The target is a putative archaeal addiction module toxin of the RelE/StbE family. Its binding site joins a strand and loop near the N-terminus with the faces of neighbouring helices.

Target sequence: MAFRPLLPSHFHKQFKKLTKKDAALEQRFGKKIKAICENPEIGEPKSHNLKGLRGDHVDPFVIIYGVFGDFIVFVHVDHHDKAYAAAYEIAKALTEDEGLLATLAKVGVTSEELVAFVKSIGK

Starting minibinder, 79 residues: MEKFKYALLAIILIDKDDPSYINVSLYLEDENDEPKVKVARVPVKPGEELSDKEIMQRAFKELGIVEVKHMESPGGKLN

A model of the two together, with the target as the first chain:
Amino acid sequence: MAFRPLLPSHFHKQFKKLTKKDAALEQRFGKKIKAICENPEIGEPKSHNLKGLRGDHVDPFVIIYGVFGDFIVFVHVDHHDKAYAAAYEIAKALTEDEGLLATLAKVGVTSEELVAFVKSIGK
Amino acid sequence: MEKFKYALLAIILIDKDDPSYINVSLYLEDENDEPKVKVARVPVKPGEELSDKEIMQRAFKELGIVEVKHMESPGGKLN
């Protein structure tokens, strides 16, 4: 893959919740995650308070993500009617995700770099 | 028993309900390049330090994964 996926705690929780007992949807989400990591430009760039993030559909759901260095940070997944309204606050909370911070630290990415990325969303 | 072509350690989460476990998210691809995401809840001992390779091997055991040709973490190749 050209980019490597990061599945922070909220995205992972949403993925598990939505795909529970739905193997076909799980496979469709997995294929989209792979495709995004191969070419993140396939998702639609978002605007306003989500500027800097992209979204791509697995109807009726949308996967919301951002490019962060050599990674794709998967922010949120939900039904398209609800996903964007929640996405801003979920993205801002990434700096509090201990697993994400620990993973990034192992590859030399500081918490300050993640904070800068998160602050850039919507600007 | 499952076999995969590729596994990536996508994230490690401390279990907030029980710190004697970690939750490990794996991104996987089978021999047909079909992707899967799996989570393993892995027991850890107090003071135990595990490499990414050791963490992935424990996660494979919990998930019934018996062979992975290529393993990665965010830091690079593990085999």

The binder's first strand lies along target Pro5 to Ser9, while its third meets the helical surface bearing target His12, Phe15, Lys31 and Lys34. Nothing here is measured: all structures and effects on binding are computed predictions. Each mutant is built on and compared with the parent sequence, meaning the best design up to that point.

## Mutant 1

The p.Ala10Val variant is a drop, predicted to bind the target worse. Binder Ala10, on the first strand, rests against target Leu7. With valine there, no reliable bound arrangement emerges. The branched side chain may be awkward in a space that suits a methyl group.

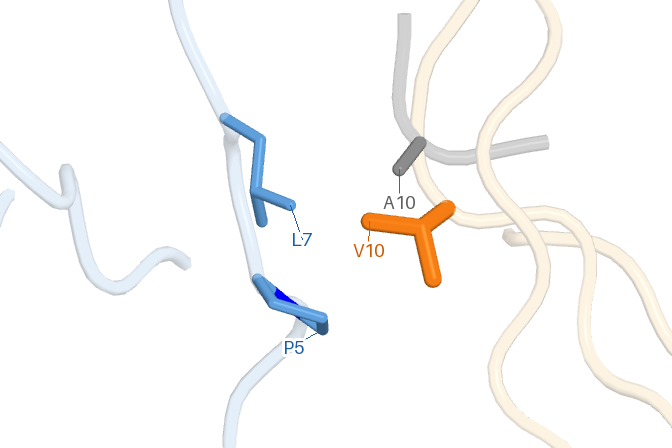
The p.Ala10Val site, with the old side chain gray, the new one orange, and target Pro5 and Leu7 blue. Dashes in these pictures mark polar contacts in a single prediction; only those that persist from model to model count as bonds in the text.

## Mutant 2

With p.Ser73Ala/p.Pro74Lys, predicted binding drops, and the parent sequence stays. Both original loop residues make backbone hydrogen bonds to target Arg4, and the proline also nestles against target Phe71 and Thr103. The mutant cannot be placed with confidence. Losing the rigid ring could loosen this loop, but neither mutation is tested alone.

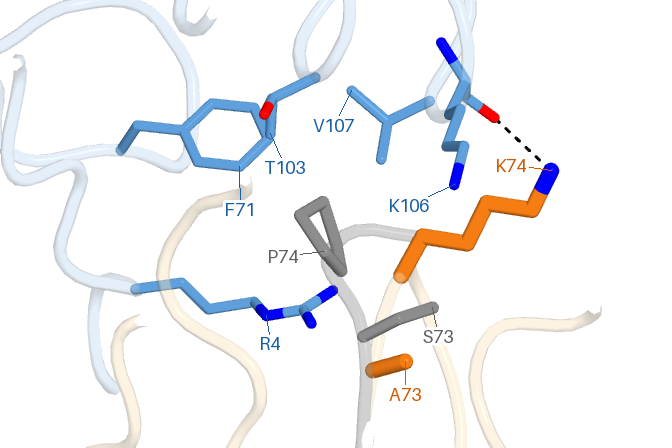
The p.Ser73Ala/p.Pro74Lys sites with target Arg4, Phe71, Thr103, Lys106 and Val107.

## Mutant 3

Should the binder carry p.Gly76Val, its affinity is expected to fall, so glycine stays. This loop residue only grazes target Arg4, yet the mutant's placement becomes uncertain. So faint a contact explains little; the loop may need backbone angles that glycine adopts more easily than valine.

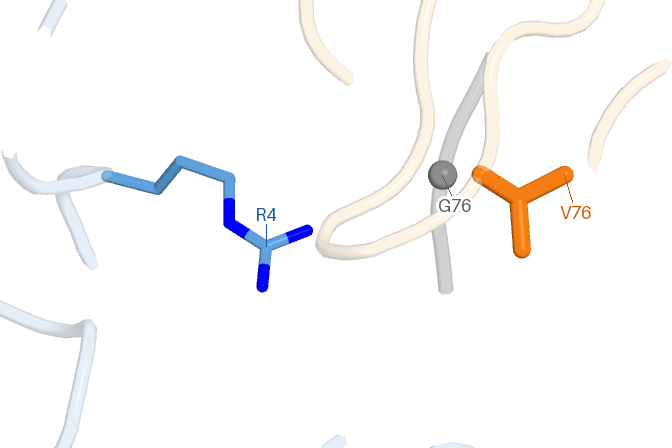
The p.Gly76Val mutant laid onto the parent's pose, beside target Arg4.

## Mutant 4

Set against the parent sequence, p.Ile14Val/p.Glu34Ala is inferior in modelled binding and is discarded. Binder Ile14 hardly reaches target Glu98, whereas binder Glu34 hydrogen-bonds to target Gln27 and forms a salt bridge with Lys31. The mutant yields no dependable complex. Removing the carboxylate is a plausible cause, though the paired mutations leave that open.

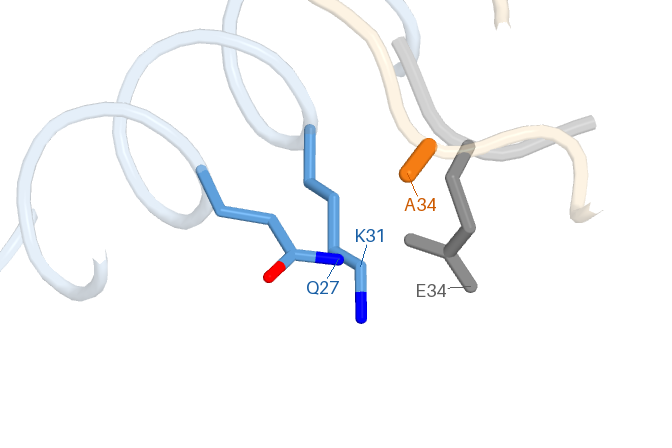
The p.Glu34Ala site with target Gln27 and Lys31.

## Mutant 5

The p.Ile12Ala variant brings no clear gain or loss in predicted binding. Binder Ile12, on the first strand, brushes target Gly99, Thr103 and Lys106; alanine brushes only Gly99. The binder shifts, its Val37 leaving target Leu7 and its Ser73 losing the hydrogen bond to target Arg4. The larger side chain seems dispensable, but the parent sequence is unchanged.

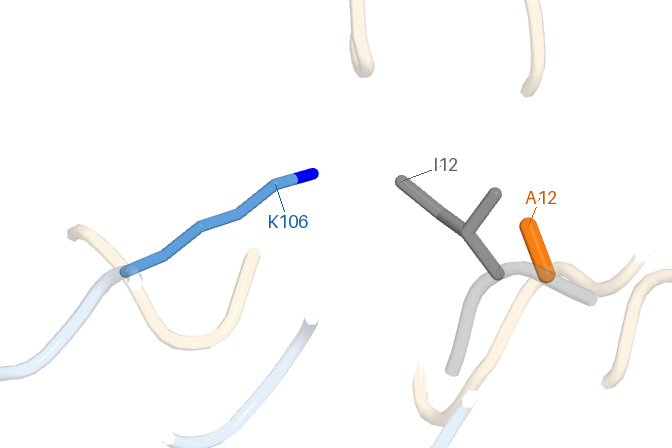
The p.Ile12Ala site with target Lys106.

## Mutant 6

With p.Leu8Phe/p.Ile11Tyr, binding rises sharply, per model, and this mutant becomes the parent sequence. Both mutations lie on the first strand. Binder Leu8 meets target Pro5, while phenylalanine covers Arg4 as well. Binder Tyr11 keeps isoleucine's contacts with target Leu7, Pro8, Gly99 and Leu100, extends to Ser9 and Asp97, and hydrogen-bonds to the latter.

Elsewhere, binder Ala10 gains a backbone-to-backbone hydrogen bond with target Leu7, and binder Leu13 trades target Ser9 for Glu98. Target Arg4 gains a salt bridge with binder Glu72 and loses its hydrogen bond with binder Ser73. The broad rings and the tyrosine hydroxyl plausibly seat the strand better, although this comparison cannot divide the credit.

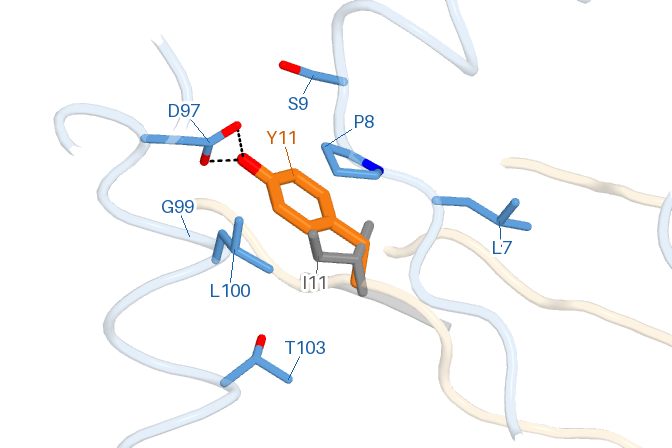
The p.Ile11Tyr site with target Leu7, Pro8, Ser9, Asp97, Gly99, Leu100 and Thr103.

## Mutant 7

Should the binder carry p.Glu29Tyr/p.Val39Leu, its affinity is predicted to fall steeply. In the parent, second-strand Glu29 lies against target Lys34 and pairs with its charge, while third-strand Val39 touches target His12. The mutant has no convincing binding mode and is dropped. Tyrosine cannot replace the salt bridge, which may account for the loss, but leucine could contribute too.

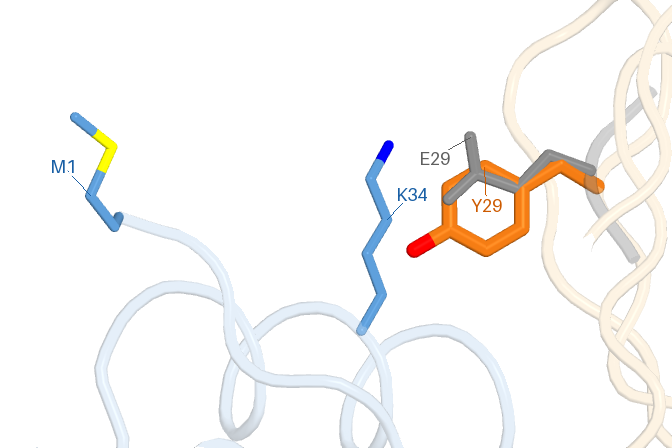
The p.Glu29Tyr site with target Met1 and Lys34.

## Mutant 8

The p.Val39Phe variant is a keeper, predicted to bind the target better. Where valine reaches only target His12, phenylalanine spans His12, Phe15 and Lys16. Its ring appears to suit this helix face, which offers aromatic side chains and the hydrocarbon stem of a lysine. As the only mutation, it earns the credit and enters the parent sequence.

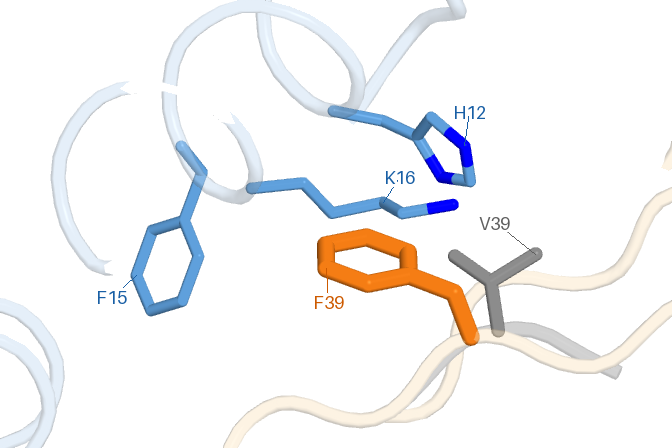
The p.Val39Phe site with target His12, Phe15 and Lys16.

## Mutant 9

Compared with the parent sequence, p.Ile12Ala/p.Leu13Met is superior in computed binding, and both mutations carry forward. Binder Ala12 again retains only a glancing contact with target Gly99. Binder Met13 lies against target Glu98 and Gly99, as leucine does, while binder Tyr11 loses target Leu100.

These contacts do not explain the gain. Since p.Ile12Ala alone is neutral in an earlier background, flexible methionine, or its combination with alanine, may provide a better fit.

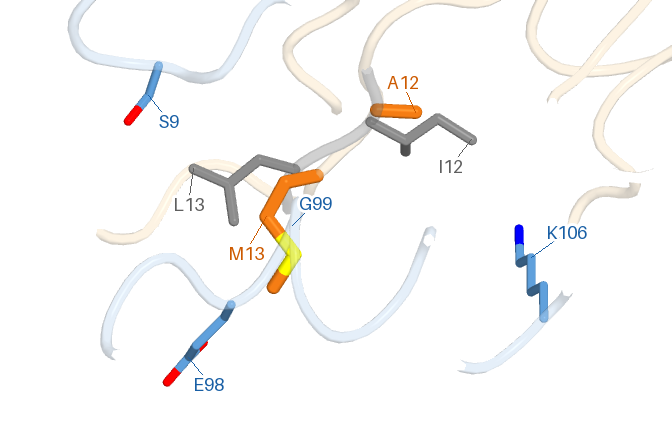
The p.Ile12Ala/p.Leu13Met sites with target Ser9, Glu98, Gly99 and Lys106.

## Mutant 10

With p.Ala10Glu/p.Asp52Lys, modelled binding drops heavily, and neither mutation is kept. Binder Ala10 has both side-chain and backbone contact with target Leu7, and Asp52, in the binder's helix, forms a salt bridge with target Lys106. No trustworthy complex results. Either change could hurt: glutamate brings charge to a nonpolar spot, and lysine sets a positive charge opposite another.

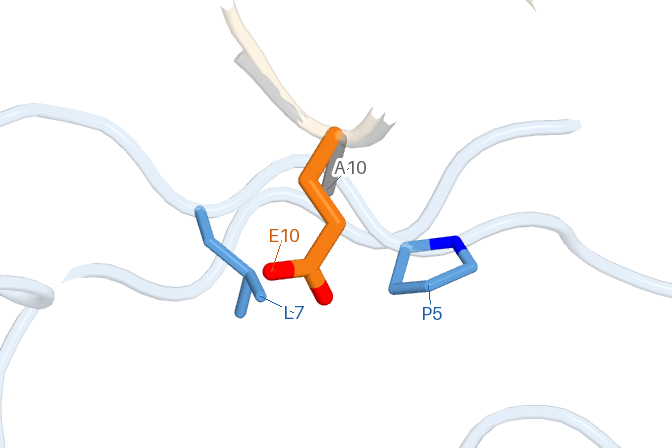
The p.Ala10Glu site, with the mutant laid onto the parent's pose, near target Pro5 and Leu7.

## Mutant 11

Should the binder carry p.Ala10Leu/p.Tyr27Ser, a large fall in affinity is expected, so the parent sequence stands. Binder Leu10 touches target Pro5 and Leu7 but lacks alanine's backbone hydrogen bond. On the second strand, Tyr27 covers target Met1, Pro5, Ile33 and Lys34, whereas serine makes no lasting contact.

The binder moves: its Tyr11 leaves target Pro8 and Asp97 for His12, and its Lys16 approaches the like-charged target Lys13. Crowding at one position and lost packing at the other may both contribute.

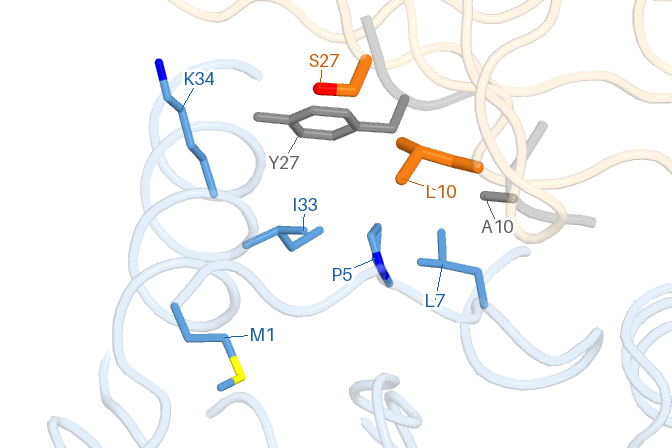
The p.Ala10Leu/p.Tyr27Ser sites with target Met1, Pro5, Leu7, Ile33 and Lys34.

## Mutant 12

Against the parent sequence, p.Phe8Ile/p.Phe39Ser is far inferior in predicted binding and is set aside. Binder Ile8 keeps target Pro5 but loses Arg4. Binder Ser39 still touches target His12 and hydrogen-bonds to His12 and Lys16, yet gives up the ring's packing against Phe15 and Lys16. The new hydrogen bonds apparently cannot repay the combined loss of aromatic surface.

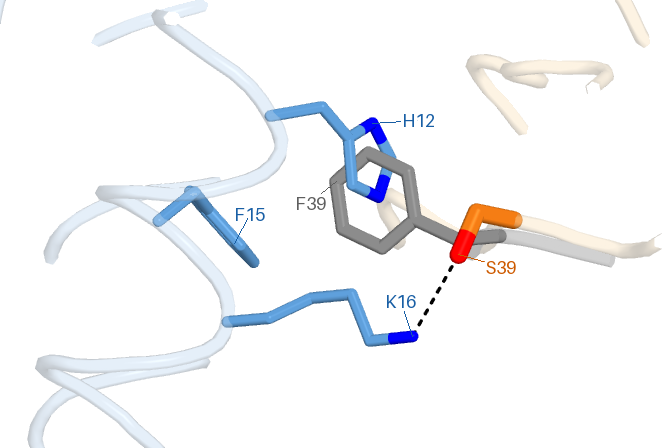
The p.Phe39Ser site with target His12, Phe15 and Lys16.

## Mutant 13

The p.Ala10Tyr/p.Val37Ile variant is a drop, computed to bind worse. Binder Tyr10 reaches target Ile33 as well as Leu7 but forfeits the backbone hydrogen bond. Third-strand Ile37 keeps target Phe15 and exchanges Leu7 for Glu26.

Binder Tyr11 loses target Leu7, Pro8 and Asp97 and meets His12 instead. Binder Tyr27 gains target Gly30, and binder Pro35 a backbone hydrogen bond to target Gln27. The disturbance along the first strand seems to outweigh these additions, though either mutation could be responsible.

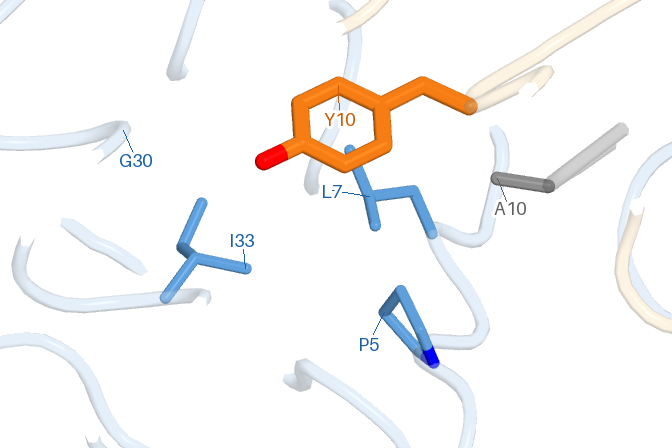
The p.Ala10Tyr site with target Pro5, Leu7, Gly30 and Ile33.

## Mutant 14

With p.Asp33Trp, binding holds steady, per model. This third-strand residue hydrogen-bonds to target Lys34 through its backbone, and tryptophan does the same. A contact that needs no particular side chain probably explains the tolerance. The parent sequence retains aspartate.

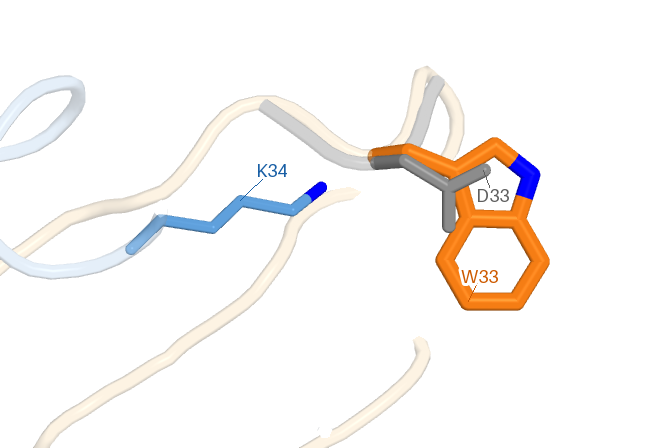
The p.Asp33Trp site with target Lys34.

## Mutant 15

Should the binder carry p.Phe8Leu/p.Glu29Ile, its predicted affinity falls a long way, and the pair is rejected. Binder Leu8 still meets target Arg4 and Pro5, and binder Ile29 still meets target Lys34. However, the salt bridge to Lys34 disappears, as does that between binder Glu72 and target Arg4. With packing partners preserved, lost charge pairing is a likely cause, although the mutations are not separated.

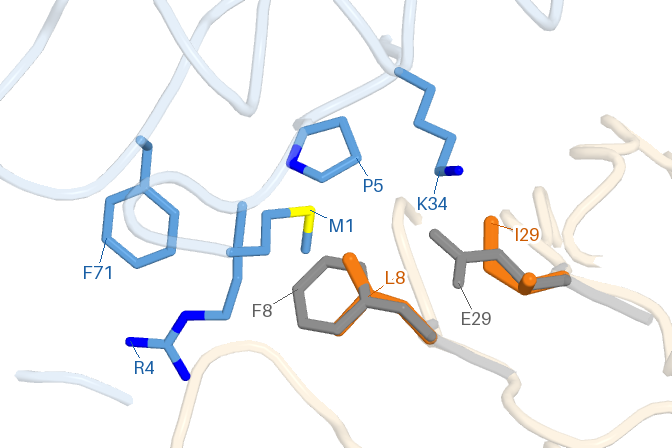
The p.Phe8Leu/p.Glu29Ile sites with target Met1, Arg4, Pro5, Lys34 and Phe71.

## Mutant 16

Set against the parent sequence, p.Val37Arg is greatly inferior in modelled binding, so valine stays. Binder Val37 sits against target Leu7 and Phe15, and with arginine no credible placement is found. A long, charged side chain probably fits poorly on this hydrophobic patch, where it would have to shed bound water.

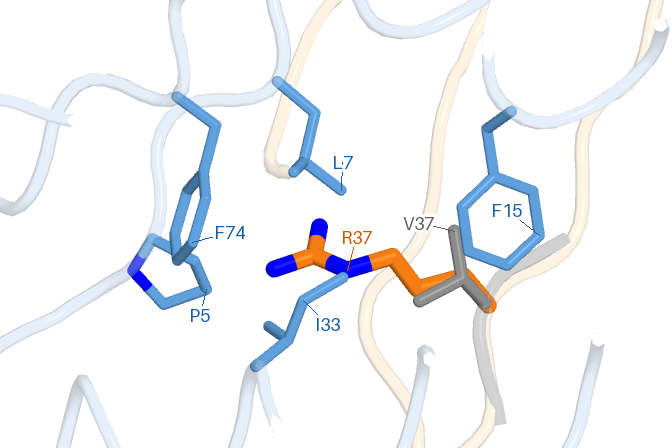
The p.Val37Arg mutant laid onto the parent's pose, with target Pro5, Leu7, Phe15, Ile33 and Phe74.

## The best design

The best design is mutant 9, which carries p.Leu8Phe/p.Ile11Tyr/p.Ile12Ala/p.Leu13Met/p.Val39Phe relative to the start. It is predicted to bind far better than the starting design, and its interface is modelled with confidence.

Final sequence: MEKFKYAFLAYAMIDKDDPSYINVSLYLEDENDEPKVKFARVPVKPGEELSDKEIMQRAFKELGIVEVKHMESPGGKLN

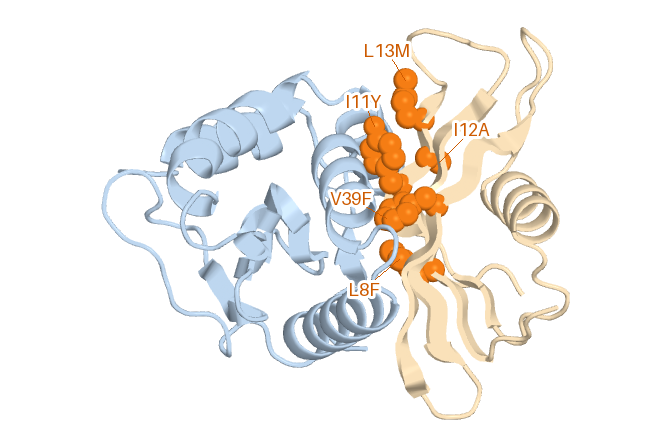
The final complex, with the target pale blue, the binder pale orange and side chains that differ from the start as orange spheres.

## What the target wants

The predictions favor a first strand seated closely along target Arg4 to Ser9. Binder Phe8 covers target Arg4 and Pro5, binder Tyr11 combines packing with a hydrogen bond to target Asp97, and small Ala10 between them bonds to the backbone of target Leu7. Every mutant with a larger residue at binder position 10 fares worse, though only valine is tested alone. Binder Ala12 and Met13 are favored as a pair.

On the neighbouring strands, the preferred binder has an aromatic ring at position 39 against target His12, Phe15 and Lys16, compact nonpolar Val37 against target Leu7 and Phe15, and broad Tyr27 across target Pro5 and Ile33. Around this core, binder Glu29, Glu34, Asp52 and Glu72 pair with target Lys34, Lys31, Lys106 and Arg4, respectively. Support for Tyr27 and these acids comes from contacts and combined mutations, so their individual worth is less certain.

The predictions argue against bulk or charge at binder position 10, arginine at 37, shrinking the interface aromatics, and removing or reversing the salt-bridging acids. They also favor leaving the binder's Ser73, Pro74 and Gly76 alone, whereas position 33, which contacts the target through its backbone, tolerates even tryptophan.